Substitutions in a minibinder against an Asp23/Gls24 family protein

The target is a bacterial envelope stress response protein of the Asp23/Gls24 family.

Target sequence: MTIERNNNKGNVSITMDAIASIAGNAATECYGVVGLVPKTGFRATVAELLRIENYKKGVFARETKSGVEVEMYLLVAYGLKITEVVSEVQKKVKYVLEKTLDIKFKSINVFVKGIKIL

Starting binder sequence: DDPDEGINRVVVDLDVHVADAPSAEAALRFHRALRDYLRDERRDFAKQPNIRVEIILRLISRDGAVLRQFHAIYDRNEGTESLN

Every structure and binding outcome here comes from computation, and nothing has been measured.

The first variant, R9I, has a favorable predicted effect on binding. In the binder's first strand, Ile9 keeps the packing against target Asn109 and the backbone hydrogen bonds to Asn109 and Val110, giving up only arginine's bond to Gln90. Nearby, binder Val12 shifts from target Ile82 to Val112, and binder Leu14 gains contact with Lys113. Isoleucine is well suited to strands and may steady this one as it pairs with the target. R9I becomes the baseline.

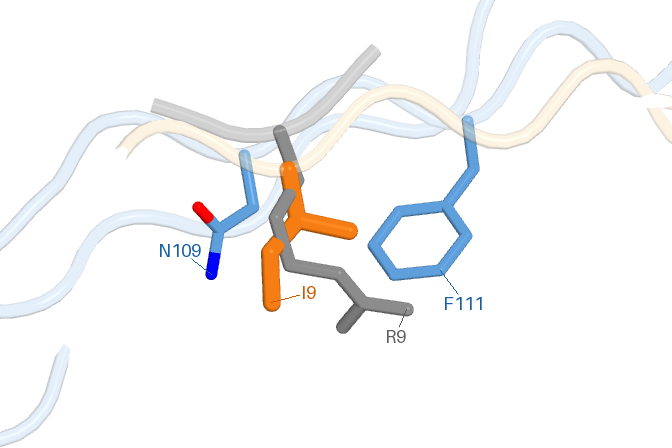
R9I with target Asn109 and Phe111, showing the old side chain in gray, the new one in orange and target residues in blue. Only one of the repeated predictions is pictured each time, with dashes for its possible hydrogen bonds; the text goes by what most predictions agree on, which may be fewer bonds.

As for V12A, the binder ends up with far worse predicted binding. Val12, in the same strand, rests against target Val112, whereas the alanine variant cannot be placed on the target with confidence. Losing hydrophobic bulk here plausibly undermines the strand pairing, though there are no reliable new contacts to inspect. Valine stays.

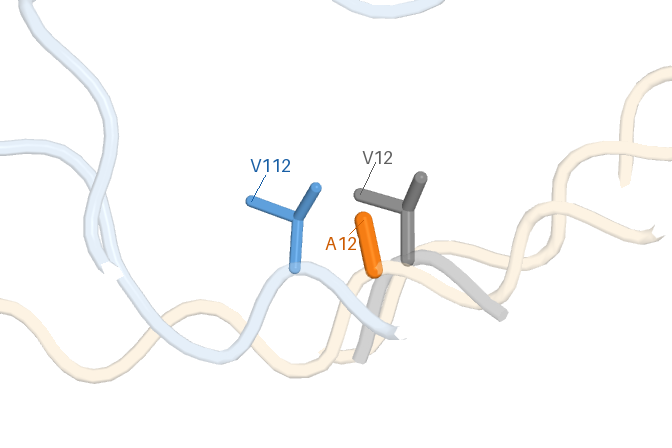
V12A with target Val112.

R42F is a predicted improvement on the baseline. Arg42, in the binder's first helix, has no consistent partner, while Phe42 lies against target Ile82 and Thr83. Binder Tyr37 and Leu38 also engage Ile82, as Glu41 lets go of it, and binder Leu14 reaches target Ile115. The ring appears to cover a nonpolar patch that a charged side chain leaves unused. The baseline is now R9I/R42F.

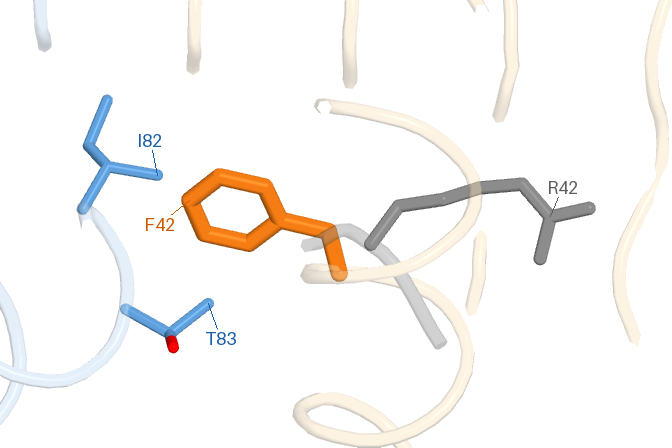
R42F with target Ile82 and Thr83.

The predicted effect of E5T on binding is neutral. In this baseline, Glu5 of the binder's opening loop only grazes target Lys106, and threonine merely brushes Ser66 and Lys106. With so little contact either way, the charge seems to matter little, and the substitution is not kept.

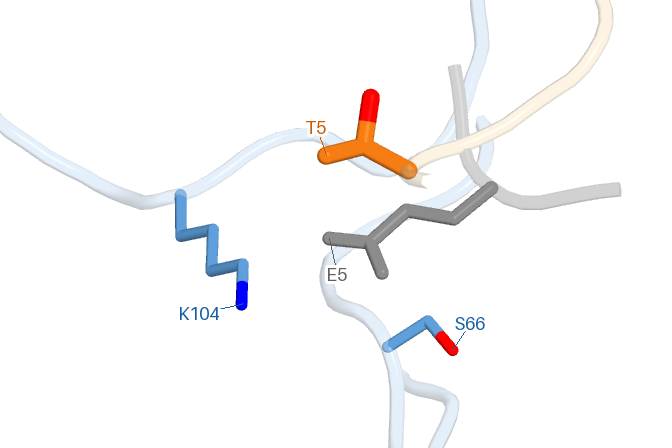
E5T with target Ser66 and Lys104.

With F45L, the binder is expected to bind about as well as before. Phe45, in the first helix, spans target Thr83 and Ser87; leucine reaches only Thr83, and binder Leu38 loses touch with Ile82. A smaller hydrophobic side chain is apparently enough here, but it offers no advantage, so Phe45 remains.

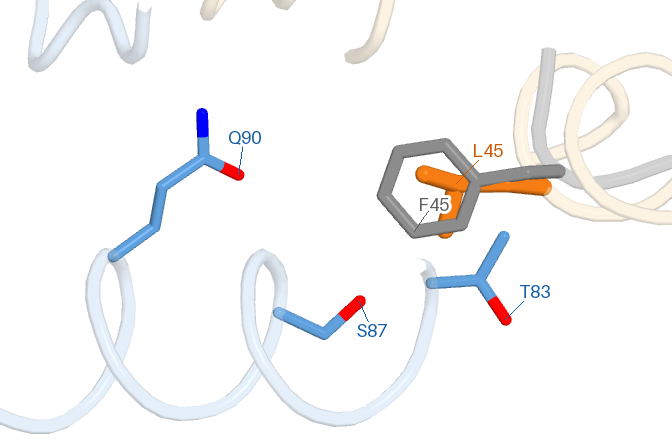
F45L with target Thr83, Ser87 and Gln90.

L14F is a predicted regression from the baseline. From the binder's first strand, Leu14 fits along target Val112, Lys113, Gly114 and Ile115. Phenylalanine retains only Gly114, and binder Leu34 and Tyr37 come away from target Tyr78. Both side chains are hydrophobic, so the ring's shape is the likelier problem. Leucine is retained.

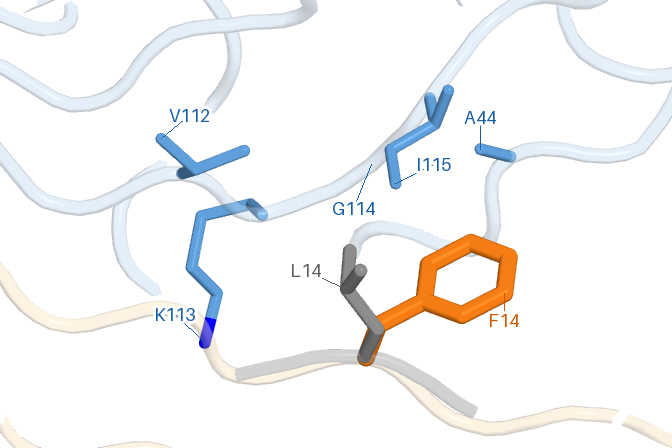
L14F with target Ala44 and Val112 through Ile115.

For F45E, the computed effect on binding is unfavorable. Glutamate keeps the contact with target Thr83 and loses Ser87, and a new salt bridge between binder Glu41 and target Lys81 does not make up the difference. Leucine loses Ser87 too without a penalty, so the cost more likely comes from putting a charge where a nonpolar side chain covered the target's helix. The variant is set aside.

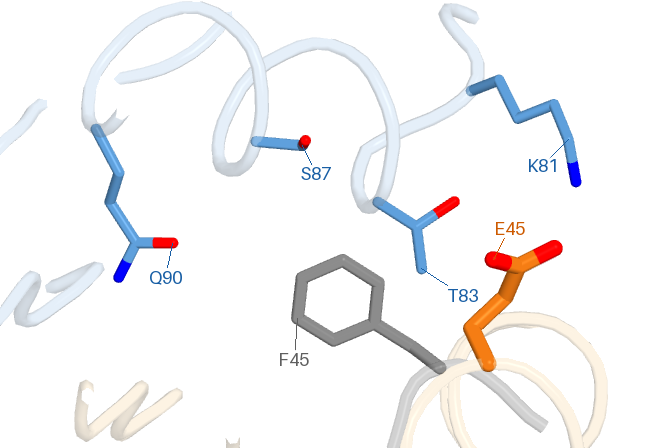
F45E with target Lys81, Thr83, Ser87 and Gln90.

As for L14D, predicted binding ends up about where it was. Aspartate gives up most of leucine's packing, keeping target Gly114 and adding a hydrogen bond to the Ile115 backbone. Binder Leu38 gains Ile115 and Glu41 pairs with Lys81, while the contacts with target Tyr78 disappear. These changes may offset one another, which suggests that position 14 need not be hydrophobic. The baseline is unchanged.

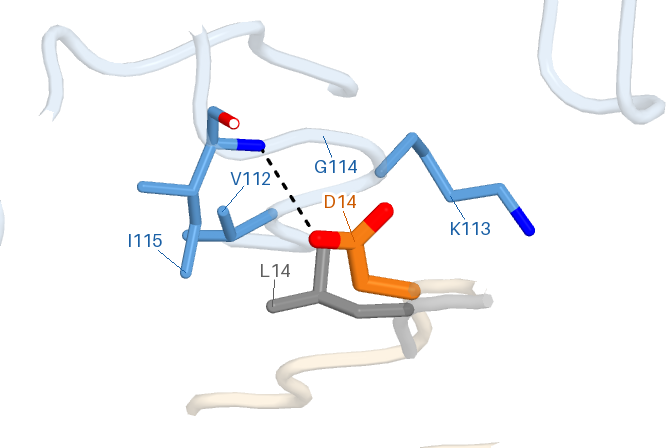
L14D with target Val112 through Ile115.

F45W brings no predicted change from the baseline. Despite its size, tryptophan contacts only target Thr83 and loses Ser87, while binder Glu41 picks up Lys81 and Ile82. Together with leucine and glutamate, this suggests that nonpolar character matters more than size at position 45. Phenylalanine stays.

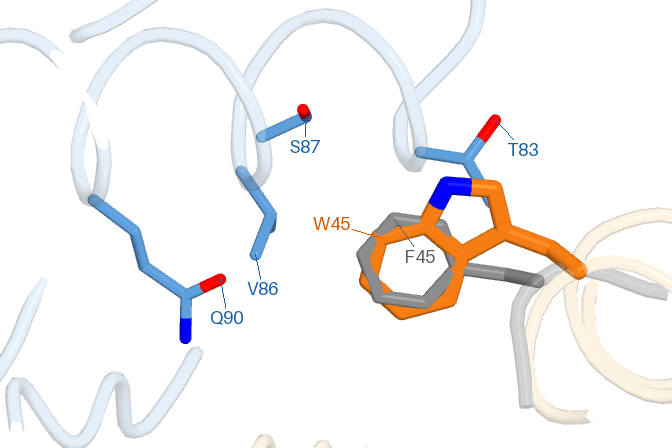
F45W with target Thr83, Val86, Ser87 and Gln90.

The modelled effect of L14Q on binding is strongly unfavorable. Glutamine trades leucine's broad packing for contact with target Gly114 and a hydrogen bond to the Ile115 backbone, and binder Tyr37 loses target Tyr78. Aspartate makes the same direct contacts at no cost. Glutamine lacks the gains seen elsewhere in that variant, but the contacts do not clearly explain so large a gap. It is not adopted.

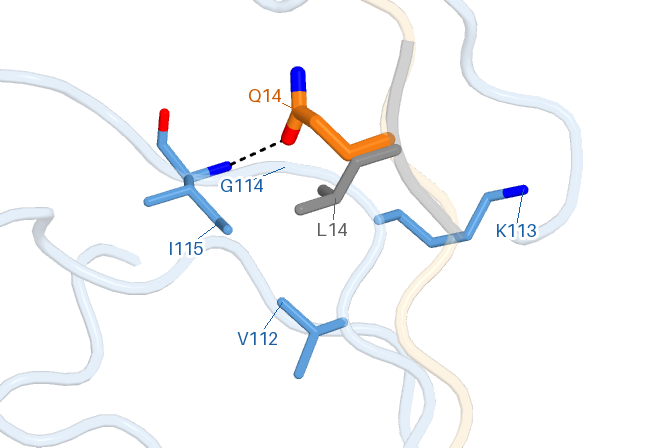
L14Q with target Val112 through Ile115.

With V12L, the binder should, by the prediction, bind about as well as before. Leucine sits against target Val112 just as valine does; binder Glu41 gains its salt bridge to Lys81, and Leu38 loses Ile82. Set beside alanine, this implies that position 12 needs at least valine's bulk and gains nothing from a little more. Val12 remains.

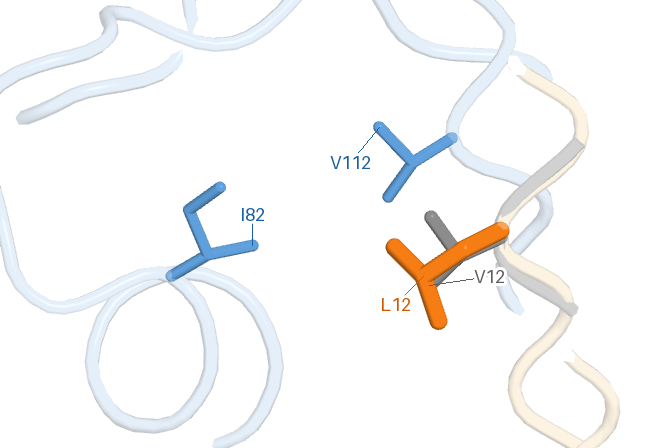
V12L with target Ile82 and Val112.

I9F is computed to be level with the baseline. Phenylalanine reproduces isoleucine's packing on target Asn109 and its backbone bonds to Asn109 and Val110. Since those bonds come from the main chain, either hydrophobic, strand-friendly residue can probably support them. Ile9 is kept.

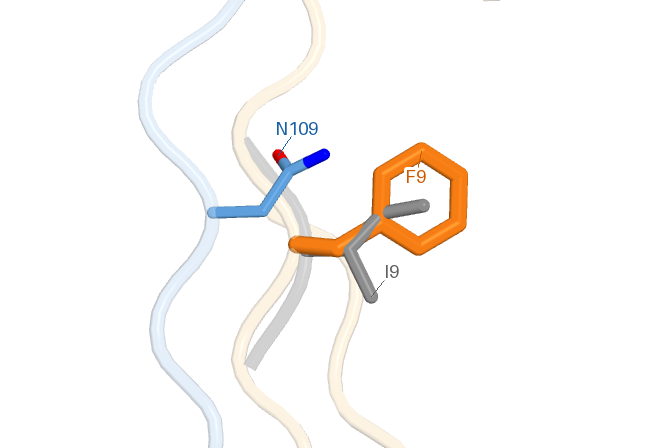
I9F with target Asn109.

The predicted effect of G6R on binding is negligible. Gly6, in the opening loop, makes a backbone hydrogen bond with target Lys106. Arginine instead bonds to the backbones of target Ser66 and Phe105, but brings its positive charge close to Lys104. Repulsion may cancel the value of the new bonds, and glycine stays.

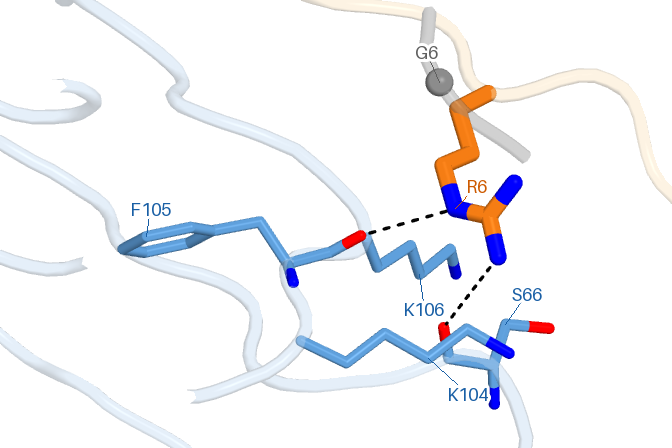
G6R with target Ser66, Lys104, Phe105 and Lys106.

As for D2Q, modelled binding is much as before. Near the binder's N-terminus, neither Asp2 in this baseline nor the glutamine holds a lasting contact with the target. Asp2 does reach the target in some other variants, which suggests a mobile loop that contributes little. The substitution is not carried forward.

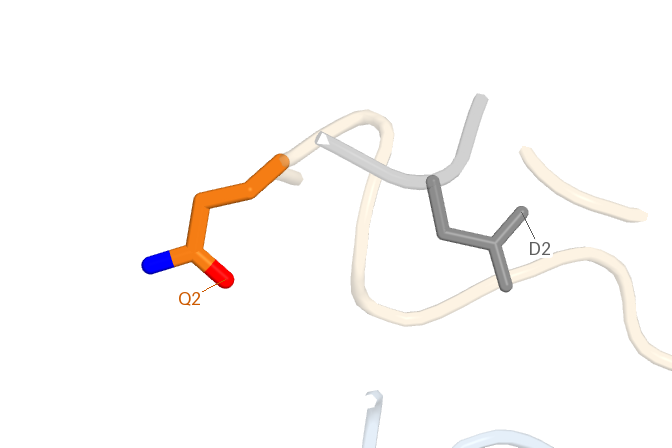
D2Q, with the old binder laid onto the new pose and no target residue close enough to draw.

L14I is a predicted step down from the baseline. Isoleucine keeps only target Gly114 from the stretch that leucine covers, and new contacts from binder Phe30 to Ile115 and Glu41 to Lys81 do not rescue it. The two side chains are isomers, so branching close to the backbone probably spoils the fit. Leu14 stays.

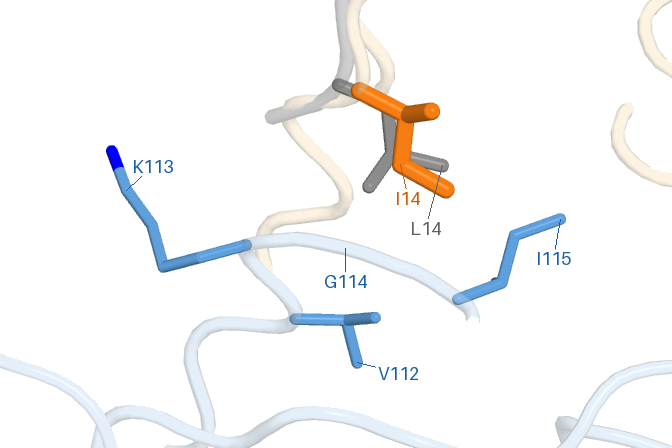
L14I with target Val112 through Ile115.

For I51Q, the predicted effect on binding is favorable. Ile51, in the binder's second strand, scarcely reaches target Gln90, whereas glutamine forms a hydrogen bond with it. Binder Asn8 also regains contact with Gln90, although binder Leu34 loses Tyr78 and Phe45 loses Ser87. An amide can both donate and accept hydrogen bonds, which likely makes it a better partner for this polar residue. The baseline becomes R9I/R42F/I51Q.

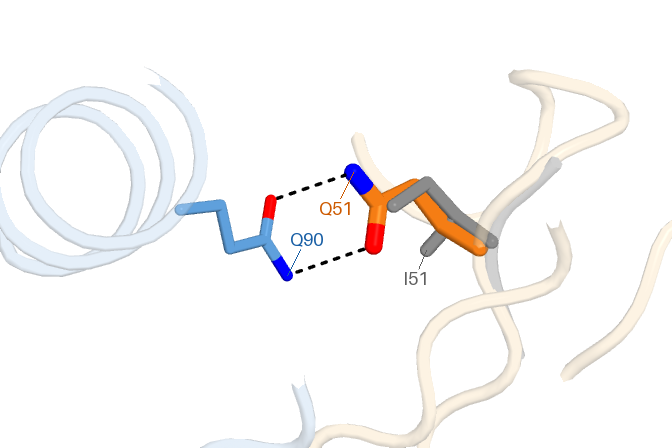
I51Q with target Gln90.

With F42I, the binder ends up binding worse in the prediction. Phe42 covers target Ile82 and Thr83, but isoleucine only skims Thr83, and binder Leu38 loses Ile82 as well. Hydrophobicity alone seems insufficient: the position appears to need the reach and broad face of the ring. Phenylalanine is retained.

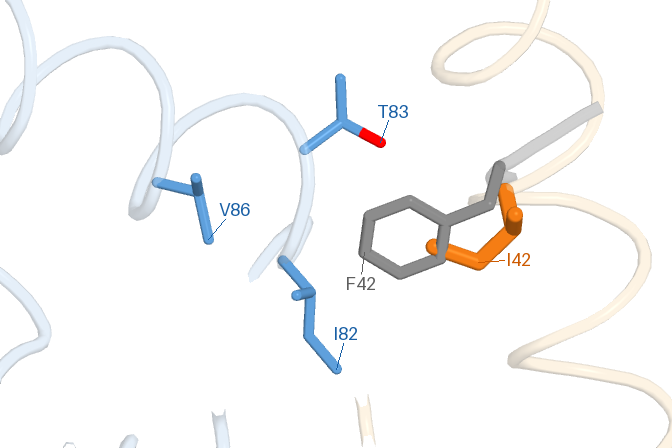
F42I with target Ile82, Thr83 and Val86.

I7W is a modelled regression from the baseline. Ile7, in the opening loop, lightly touches target Lys106, Ser107 and Asn109, and tryptophan does no more than brush the last two. The salt bridges from binder Asp2 to Lys106 and Glu5 to Lys104 disappear. The bulky ring may displace the loop, but changing either acid alone was neutral in the earlier baseline, so the lost bridges are an uncertain explanation. Ile7 stays.

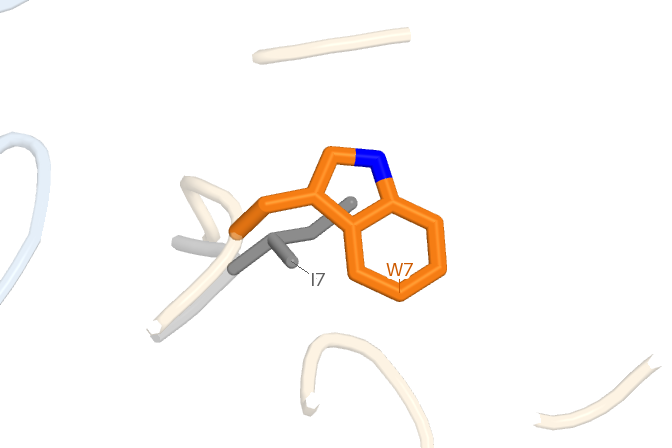
I7W, with no target residue close enough to draw.

The best design overall is R9I/R42F/I51Q. It is predicted to bind far better than the starting design, and its interface is modelled with confidence.

Final binder sequence: DDPDEGINIVVVDLDVHVADAPSAEAALRFHRALRDYLRDEFRDFAKQPNQRVEIILRLISRDGAVLRQFHAIYDRNEGTESLN

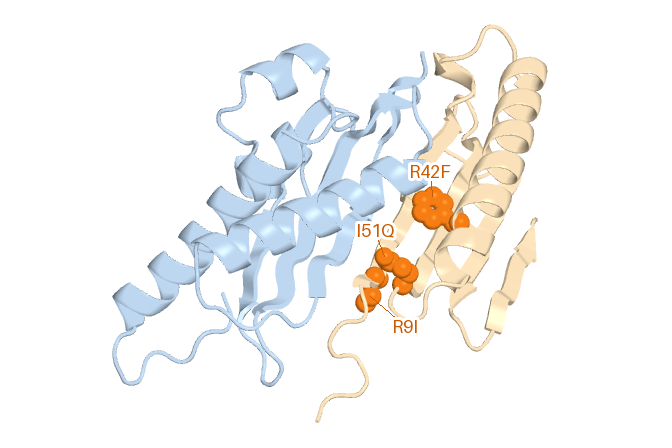
The final complex, with the target in pale blue, the binder in pale orange and the side chains that differ from the start as orange spheres.

The predictions favor a binder that pairs a strand with the target, through backbone hydrogen bonds from binder positions 9, 11 and 13 to target Asn109, Val110 and Val112. Along this strand, they favor isoleucine or phenylalanine over arginine at position 9, and valine or leucine at position 12, against target Val112. Leucine at 14 makes the broadest contact with target Val112 through Ile115, and only aspartate matches its predicted binding.

On the target's helix, the predictions favor phenylalanine at binder position 42 to cover Ile82 and Thr83, a nonpolar side chain of flexible size at 45 over Thr83, and glutamine at 51 to hydrogen bond with Gln90. Binder loop positions 2, 5 and 6 tolerate the substitutions tried but gain nothing from them. The choices predicted to weaken binding, and so best avoided, are alanine at 12, glutamine, phenylalanine or isoleucine at 14, arginine or isoleucine at 42, glutamate at 45 and tryptophan at 7.